# Mutating a minibinder against a Thermosipho TetR-family regulator

The target is a putative TetR-family transcriptional regulator from Thermosipho.

Target sequence: MTKKEKIIKYALKEFAEKGFLAASTNTISKASKVSKGAIFYHFKNKENLYIECFKKIQGEYEKEFLKFYSKNTHLDFFEFLIKWSYKKIEIAKEKPEYLQFFKTVESIPESLKEKIFKLNQEIYSKYIPYFSEKFEKLELKENMDRNFSFKITFEILEYFSKKYYYEFESNLEKIMEEIEKVINIIKFGILK

Starting binder sequence: MSRREEYLNLQLAIAAVLRVAREDPNVTIEDLLYALEELFRRGPFRSEEEAYRIARRAIRERRR

Co-folded model of the target and the binder:
């Protein structure tokens, strides 16, 4: 494990526990056994370190997605969406600090929120081709615009994901149970 | 609200906004998400038709 990787590992835990504002580079230095000077050398400031933690988590989800996709090419769009959603829940169970880290986004400075928003848009664009390929094979109800139906499926899903994470206080099993219901309702609402 | 009522309310709200999407070629995603939010504020519903009329009213009022 490189010094940079070690710093990110312990920074992620510190941010997840304390949030961005309260997180301490001194605590990260002690926990990682890497000097504050080396932390500054690699990352320059706390904002960049936070961004690198965010990228690390998203990179791990992307690696898991590519493996998942290669093993599940036979699934139709909605089967694929449900199964990937369950896989994301499994990852969150194995690494609960990732979910705790994402919750801290609400309490970061606005300039950092803008950077995280742009990064999220780049990340979502990587997934779109994989989902849209499967969506194109669906037979939709009459008068359903195909591109609009693809977009609204994910927008409805994002709306309920946010709602349920708040409502069920990170009860991941309950959240996934409700998300699967939402996905099935969308399916029967748009398919022929 | 019971779990059965919550599920029915969920089903009716989503069905209503998807029905608006089928019938109104000018509707935006922002319109439909606004309507969803309004539907959850105003629920529970007795029928898809009730939810649909509320969704359409919300969208008309948003556009003004």
């Amino acid at each position: 494990m490189t010094k940079k990787e070690k710093i990110i590992k312990y920074a992620l835990k510190e941010f997840a526990e304390k949030g961005f504002l309260a997180a301490s580079t001194n605590t990260i230095s002690k926990a990682s056994k890497v000097s504050k000077g080396a932390i500054f050398y690699h990352f320059k400031n706390k904002e960049n370190l936070y961004i690198e933690c965010f990228k690390k988590i998203q990179g791990e989800y992307e690696k898991e997605f590519l493996k998942f996709y290669s093993k599940n090419t036979h699934l139709d769009f909605f089967e694929f969406l449900i199964k990937w959603s369950y896989k994301k829940i499994e990852i969150a169970k194995e690494k609960p600090e990732y979910l705790q880290f994402f919750k801290t986004v609400e309490s970061i400075p606005e300039s950092l929120k803008e950077k995280i928003f742009k990064l999220n848009q780049e990340i979502y664009s990587k997934y779109i081709p994989y989902f849209s390929e499967k969506f194109e094979k669906l037979e939709l109800k009459e008068n359903m615009d195909r591109n609009f139906s693809f977009k609204i499926t994910f927008e409805i899903l994002e709306y309920f994901s946010k709602k349920y994470y708040y409502e069920f206080e990170s009860n991941l099993e309950k959240i996934m149970e409700e998300i699967e219901k939402v996905i099935n309702i969308i399916k029967f609402g748009i398919l022929k | 609200m019971s779990r059965r009522e919550e599920y029915l309310n969920l089903q009716l709200a989503i069905a209503a906004v998807l029905r608006v999407a089928r019938e109104d070629p000018n509707v935006t995603i922002e319109d439909l998400l606004y309507a969803l939010e309004e539907l959850f504020r105003r629920g529970p519903f007795r029928s898809e038709e009730e939810a649909y009329r509320i969704a359409r009213r919300a969208i008309r009022e948003r556009r003004r």

All structures and binding effects here are computed predictions, not experimental measurements.

## 1. Arg22→Pro and Ile29→Val

Do the binder mutations Arg22→Pro and Ile29→Val make it a weaker binder? Yes, it is predicted to be weaker, so the starting design remains the parent sequence, on which the next mutant is built.

Binder Ile29, in helix 2, lies against target Phe148, Lys151, Ile152 and Glu155; the smaller valine keeps only Phe148. In helix 1, Pro22 gives up arginine's contacts with target Lys141 and Met144, and the binder shifts. Lost packing at either position could be responsible.

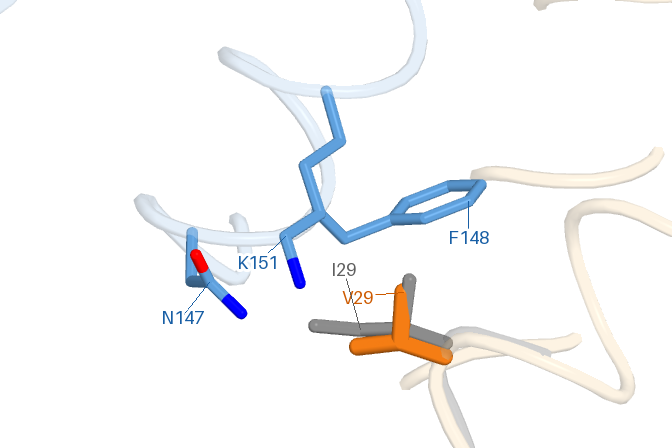
Ile29→Val beside target Asn147, Phe148 and Lys151 (blue), with the old side chain gray, the new one orange and the old binder overlaid on the new pose. In every panel, a dashed line is a polar contact in that particular model; the text follows the consensus of the predictions, so the two can differ.

## 2. Ala21→Lys and Leu33→Phe

Do Ala21→Lys and Leu33→Phe do anything to binding at all? Yes, they strengthen predicted binding, and this mutant becomes the parent sequence.

Binder Lys21 keeps alanine's contact with target Phe148 and adds a salt bridge to Asp145. Where Leu33 met only target Glu155, the aromatic ring also reaches Phe148, Lys151 and Ile152. Both charge pairing and broader packing plausibly help, though their effects cannot be separated and the binder also shifts.

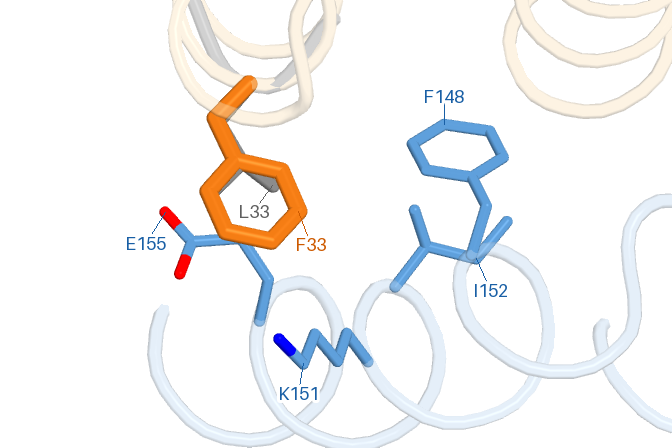
Leu33→Phe with target Phe148, Lys151, Ile152 and Glu155, the old binder overlaid on the new pose.

## 3. Glu6→Ala and Leu36→Ile

Do Glu6→Ala and Leu36→Ile make the binder–target association less stable? Yes, the modelled association becomes far less stable.

In the parent sequence, Glu6 touches target Phe160, forms a salt bridge with Lys163 and hydrogen-bonds to Tyr164, while binder Leu36 meets target Ile156. The mutant cannot be placed reliably. Alanine's inability to form those polar bonds is one possible cause.

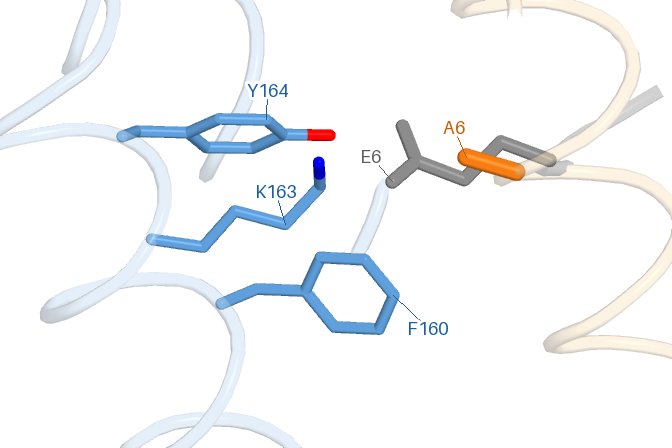
Glu6→Ala with target Phe160, Lys163 and Tyr164.

## 4. Glu6→Gln and Ile14→Thr

Might Glu6→Gln and Ile14→Thr give a weaker binder? Yes, a far weaker one is predicted.

No dependable bound arrangement emerges. Glutamine lacks the charge that pairs with target Lys163, and threonine brings a hydroxyl to where binder Ile14 meets target Ile156, Ile185 and Ile186. Burying a polar group among such oily side chains is probably costly.

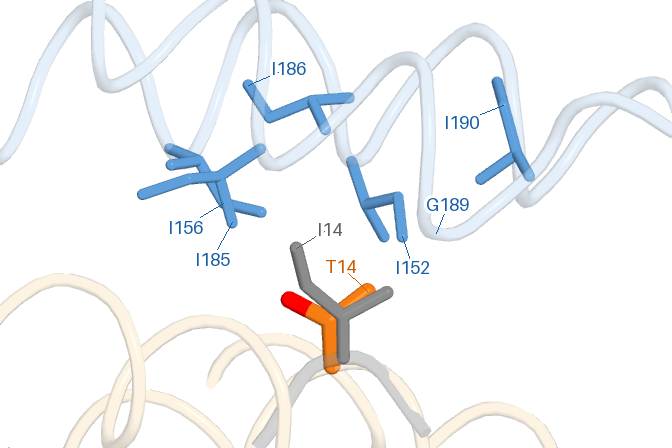
Ile14→Thr overlaid on the earlier pose, near target Ile156, Ile185 and Ile186.

## 5. Arg3→Leu and Ile14→Leu

Do Arg3→Leu and Ile14→Leu affect binding at all? Yes, they greatly weaken computed binding.

Binder Leu3 touches target Phe168 and Glu178 but forfeits arginine's salt bridges to Glu167 and Glu178. Binder Leu14 keeps target Ile186 while losing Ile156 and Ile185. Leucine and isoleucine are the same size, so branching appears to matter for that fit.

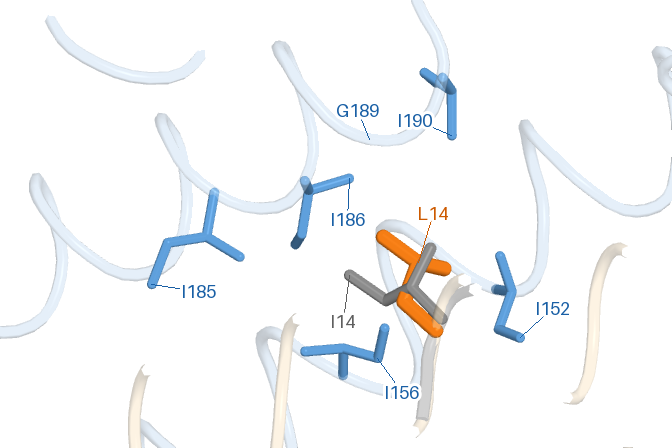
Ile14→Leu with target Ile156, Ile185 and Ile186.

## 6. Tyr7→Phe, Ile14→Pro, Lys21→Ser and Leu36→Lys

Is the association less stable with Tyr7→Phe, Ile14→Pro, Lys21→Ser and Leu36→Lys? Yes, it is expected to be much less stable.

The binder docks differently. Its Pro14 and Lys36 leave target Ile156 for the area around Glu180, its Phe7 cannot hydrogen-bond to target Glu178, and its Ser21 has no lasting partner. Proline may distort helix 1, and lysine probably suits the original hydrophobic site poorly.

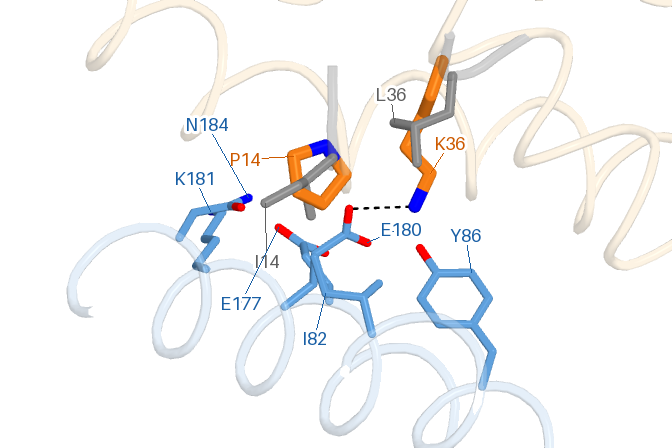
Ile14→Pro and Leu36→Lys near target Glu177 and Glu180, the old binder overlaid on the new pose.

## 7. Glu6→Met, Tyr7→Trp, Leu18→Ala and Phe40→Trp

Would Glu6→Met, Tyr7→Trp, Leu18→Ala and Phe40→Trp make this a weaker binder? Yes, far weaker in the prediction.

The mutant's placement is uncertain, so only the old contacts offer clues. The mutations remove the charge facing target Lys163, the hydroxyl bonded to Glu178, and the bulk against Met144 and Phe148. Tryptophan may also fit poorly where binder Phe40 meets target Ile156, Tyr159 and Phe160.

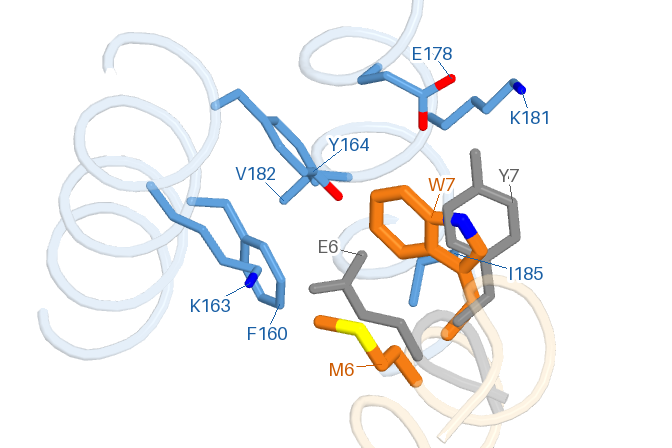
Tyr7→Trp and Glu6→Met with target Lys163, Tyr164, Glu178 and Ile185.

## 8. Leu10→Val and Leu18→Thr

Do Leu10→Val and Leu18→Thr change binding at all? Yes, they weaken it in the model.

Both new side chains have less reach. Binder Val10 retains target Phe160 and Ile185 but loses Ile156 and Val182, while Thr18 retains target Met144 but loses Phe148. The binder's Lys21 salt bridge also disappears, as does its Phe33 contact with target Phe148. Thinner packing is a likely explanation.

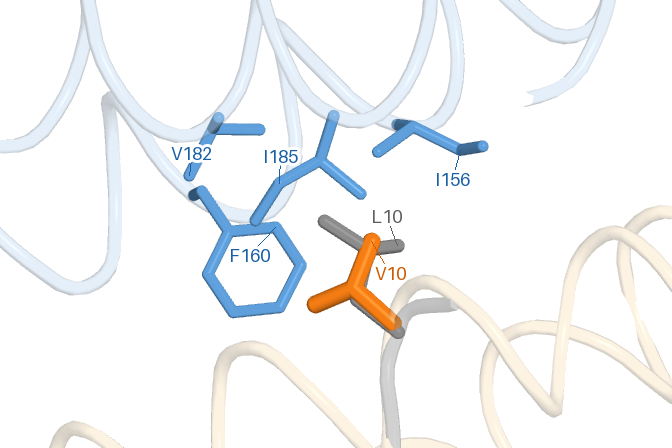
Leu10→Val with target Ile156, Phe160, Val182 and Ile185.

## 9. Glu6→Trp, Tyr7→Glu, Lys21→Tyr and Ile29→Gln

Do Glu6→Trp, Tyr7→Glu, Lys21→Tyr and Ile29→Gln destabilize the association? Yes, its predicted stability falls sharply.

The model finds no convincing way to seat this mutant. The charges that paired with target Lys163 and Asp145 are gone, and binder Glu7 could repel target Glu178, which tyrosine had hydrogen-bonded.

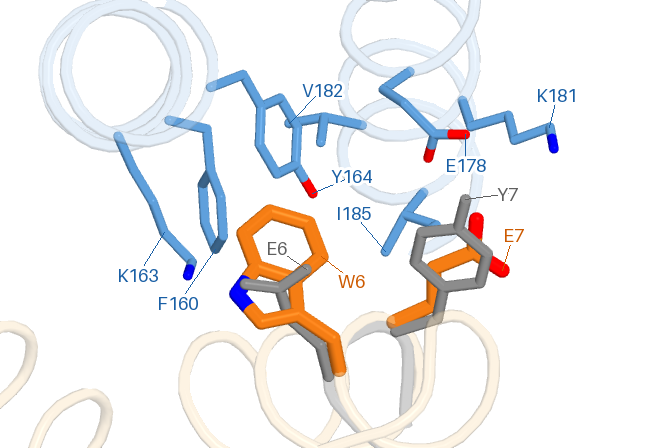
Glu6→Trp and Tyr7→Glu overlaid on the earlier pose, near target Lys163, Tyr164 and Glu178.

## 10. Leu18→Ile and Leu36→Val

Is the binder weaker after Leu18→Ile and Leu36→Val? Yes, it is computed to be weaker.

Binder Ile18, like threonine earlier, keeps target Met144 but misses Phe148, suggesting that branching next to the backbone fits poorly here. Binder Val36 trades target Ile156 for Ile152. Again, the binder's Lys21 loses its salt bridge and its Phe33 parts from target Phe148.

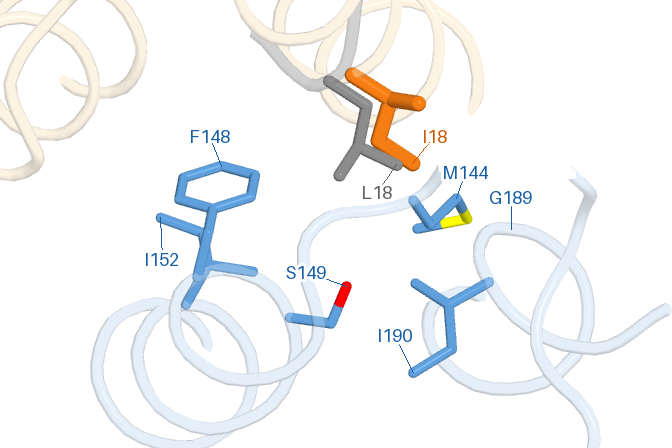
Leu18→Ile with target Met144, Phe148 and Ile152.

## 11. Ile14→Ala and Leu32→Ile

Do Ile14→Ala and Leu32→Ile have any effect on binding? Yes, predicted binding becomes much weaker.

No trustworthy complex results. Alanine is probably too small to fill the space against target Ile156, Ile185 and Ile186, although reshaping binder Leu32, which rests on target Phe148, may contribute.

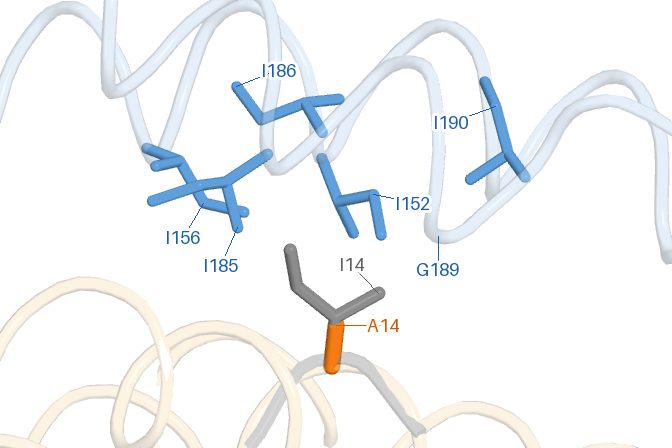
Ile14→Ala overlaid on the earlier pose, near target Ile156, Ile185 and Ile186.

## 12. Glu6→Asn, Tyr7→Phe, Leu10→Gln and Leu32→Met

Does the complex become less stable with Glu6→Asn, Tyr7→Phe, Leu10→Gln and Leu32→Met? Yes, far less stable, as modelled.

The binder shifts, and its Gln10 hydrogen-bonds to target Tyr164, abandoning leucine's contacts with Ile156, Val182 and Ile185. Binder Asn6 bonds to target Glu167 and Met32 adds target Ile152, but the salt bridges at binder positions 3 and 6 and the hydrogen bond at 7 vanish. The new contacts apparently cannot compensate.

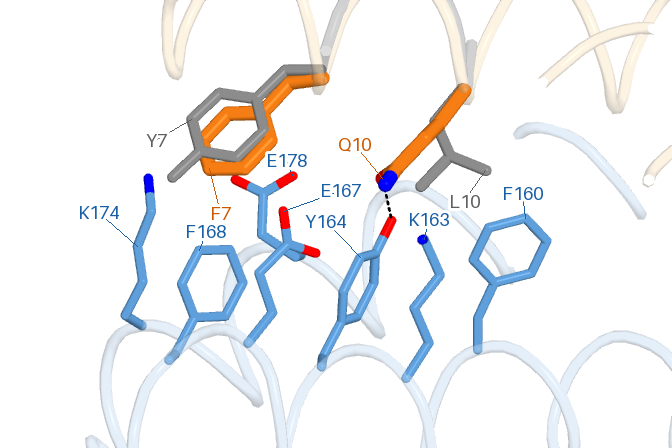
Leu10→Gln and Tyr7→Phe near target Phe160, Tyr164 and Phe168, the old binder overlaid on the new pose.

## 13. Arg22→Leu and Phe33→Asp

Might Arg22→Leu and Phe33→Asp make the binder weaker? Yes, weaker binding is predicted.

Binder position 22 touches target Asn143 either way. Binder Asp33, however, loses the ring's contacts with target Phe148, Lys151 and Ile152 and places a negative charge beside Glu155. Lost packing and repulsion make it the likelier cause.

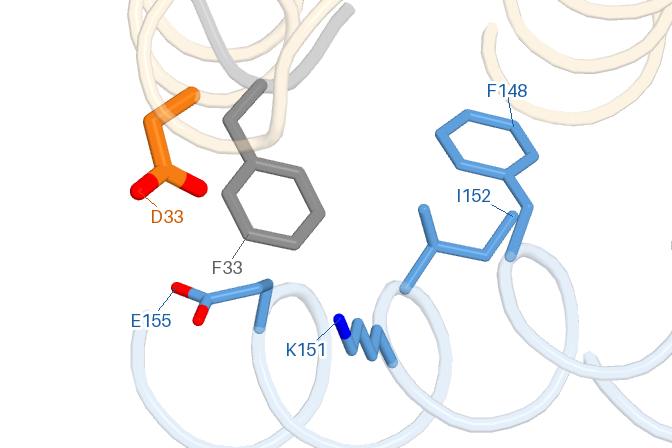
Phe33→Asp with target Phe148, Lys151, Ile152 and Glu155.

## 14. Leu10→Phe, Val17→Met, Ile29→Glu and Phe33→Asn

Do Leu10→Phe, Val17→Met, Ile29→Glu and Phe33→Asn do anything to binding? Yes, they are expected to weaken it greatly.

The new contacts cannot be assigned with confidence. Binder Phe10 may crowd the space between target Ile156, Phe160, Val182 and Ile185, while polar residues at binder positions 29 and 33 probably sacrifice packing around target Lys151.

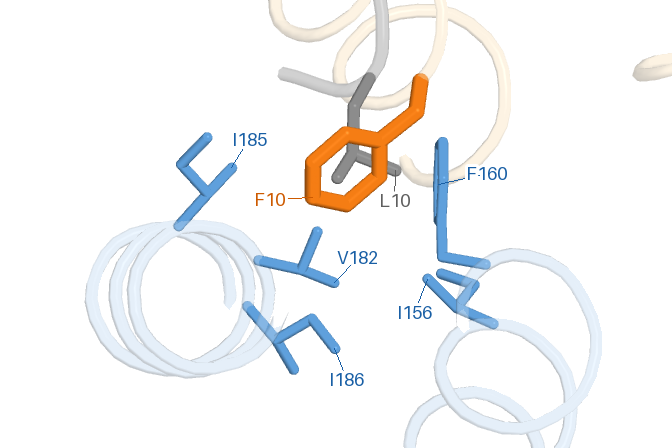
Leu10→Phe with target Ile156, Phe160, Val182 and Ile185.

## 15. Val17→Trp, Arg22→Thr, Phe33→Arg and Glu37→Asn

Do Val17→Trp, Arg22→Thr, Phe33→Arg and Glu37→Asn make the association less stable? Yes, its computed stability drops steeply.

Several changes look helpful: binder Trp17 adds target Ser149 and Ile152, binder Arg33 pairs with target Glu155, and binder Asn37 removes a negative charge near that glutamate. Against these, the binder loses most of its Phe33 packing and its Lys21 salt bridge. The contacts do not fully explain so large a drop.

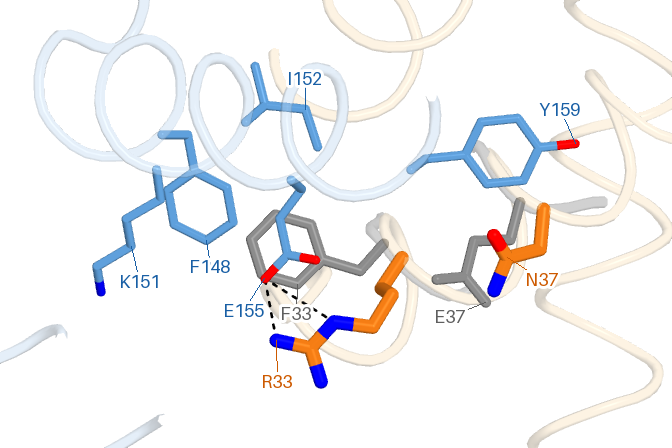
Phe33→Arg and Glu37→Asn with target Phe148, Glu155 and Tyr159.

## 16. Glu6→Asp, Leu10→Val, Lys21→Ala and Leu32→Phe

Would Glu6→Asp, Leu10→Val, Lys21→Ala and Leu32→Phe yield a weaker binder? Yes, the prediction is for a much weaker one.

In the shifted binder, Asp6 makes no consistent contact despite keeping its charge, suggesting that length matters too. Binder Val10 touches only target Phe160, and Ala21 cannot pair with target Asp145. Binder Phe32 gains target Ile152 and Ile156, apparently too little in return.

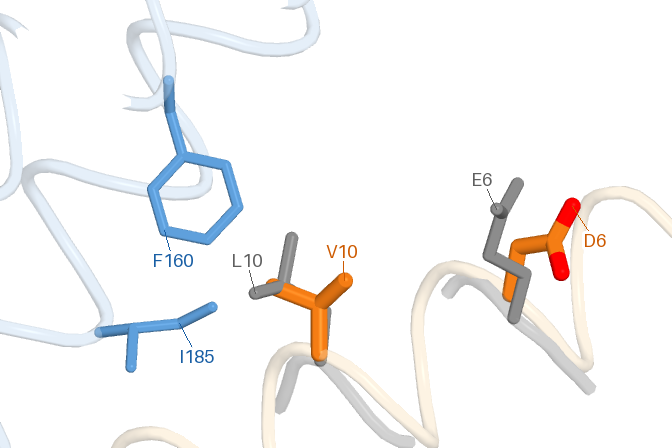
Leu10→Val and Glu6→Asp with target Phe160 and Ile185, the old binder overlaid on the new pose.

## 17. Gln11→Arg, Leu18→Phe, Arg22→Ala and Thr28→Ser

Do Gln11→Arg, Leu18→Phe, Arg22→Ala and Thr28→Ser affect binding at all? Yes, they strengthen predicted binding, and this mutant becomes the parent sequence.

Binder Phe18 keeps target Met144 and Phe148 and extends to Ser149, Ile152 and Ile190, while binder Leu36 also gains target Ile152. The binder's Arg11 and Ala22 only graze the target, and its loop residue Ser28 makes no lasting contact. The new ring is thus the likeliest contributor, though it is not tested alone. Binder Lys21 loses its salt bridge, which therefore seems dispensable.

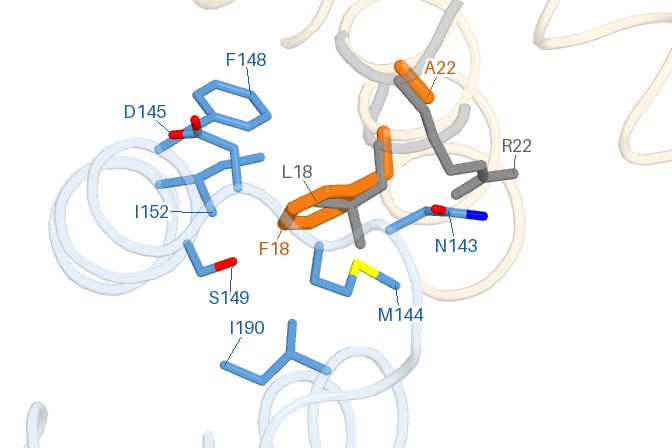
Leu18→Phe and Arg22→Ala with target Asn143, Met144, Phe148, Ile152 and Ile190.

## What the target wants from a binder

The best design combines the mutations of mutants 2 and 17, and is predicted to bind far better than the starting design.

Final sequence: MSRREEYLNLRLAIAAVFRVKAEDPNVSIEDLFYALEELFRRGPFRSEEEAYRIARRAIRERRR

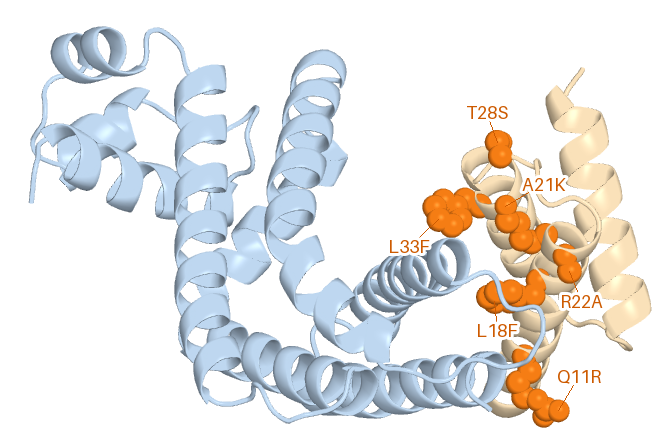
The final complex, with the target pale blue, the binder pale orange and side chains that differ from the start as orange spheres.

Because every mutant carries several mutations, preferences at single positions are inferences. The predictions favor a close-fitting aliphatic core, with binder Leu10 and Ile14 against the target surface formed by Ile156, Phe160, Val182, Ile185 and Ile186, flanked by binder Leu36 and Phe40. Around target Phe148 and Ile152, they favor phenylalanine at binder positions 18 and 33, supported by the binder's hydrophobic Val17, Ile29 and Leu32.

At the start of helix 1, they favor keeping matched polar partners: binder Arg3 with target Glu167 and Glu178, binder Glu6 with target Lys163 and Tyr164, and binder Tyr7 with target Glu178.

In the binder, the predictions argue against shortening or neutralizing Glu6, reshaping Leu10 or Ile14, placing small or β-branched residues at 18, and putting polar or charged side chains at 10, 14, 33 or 36.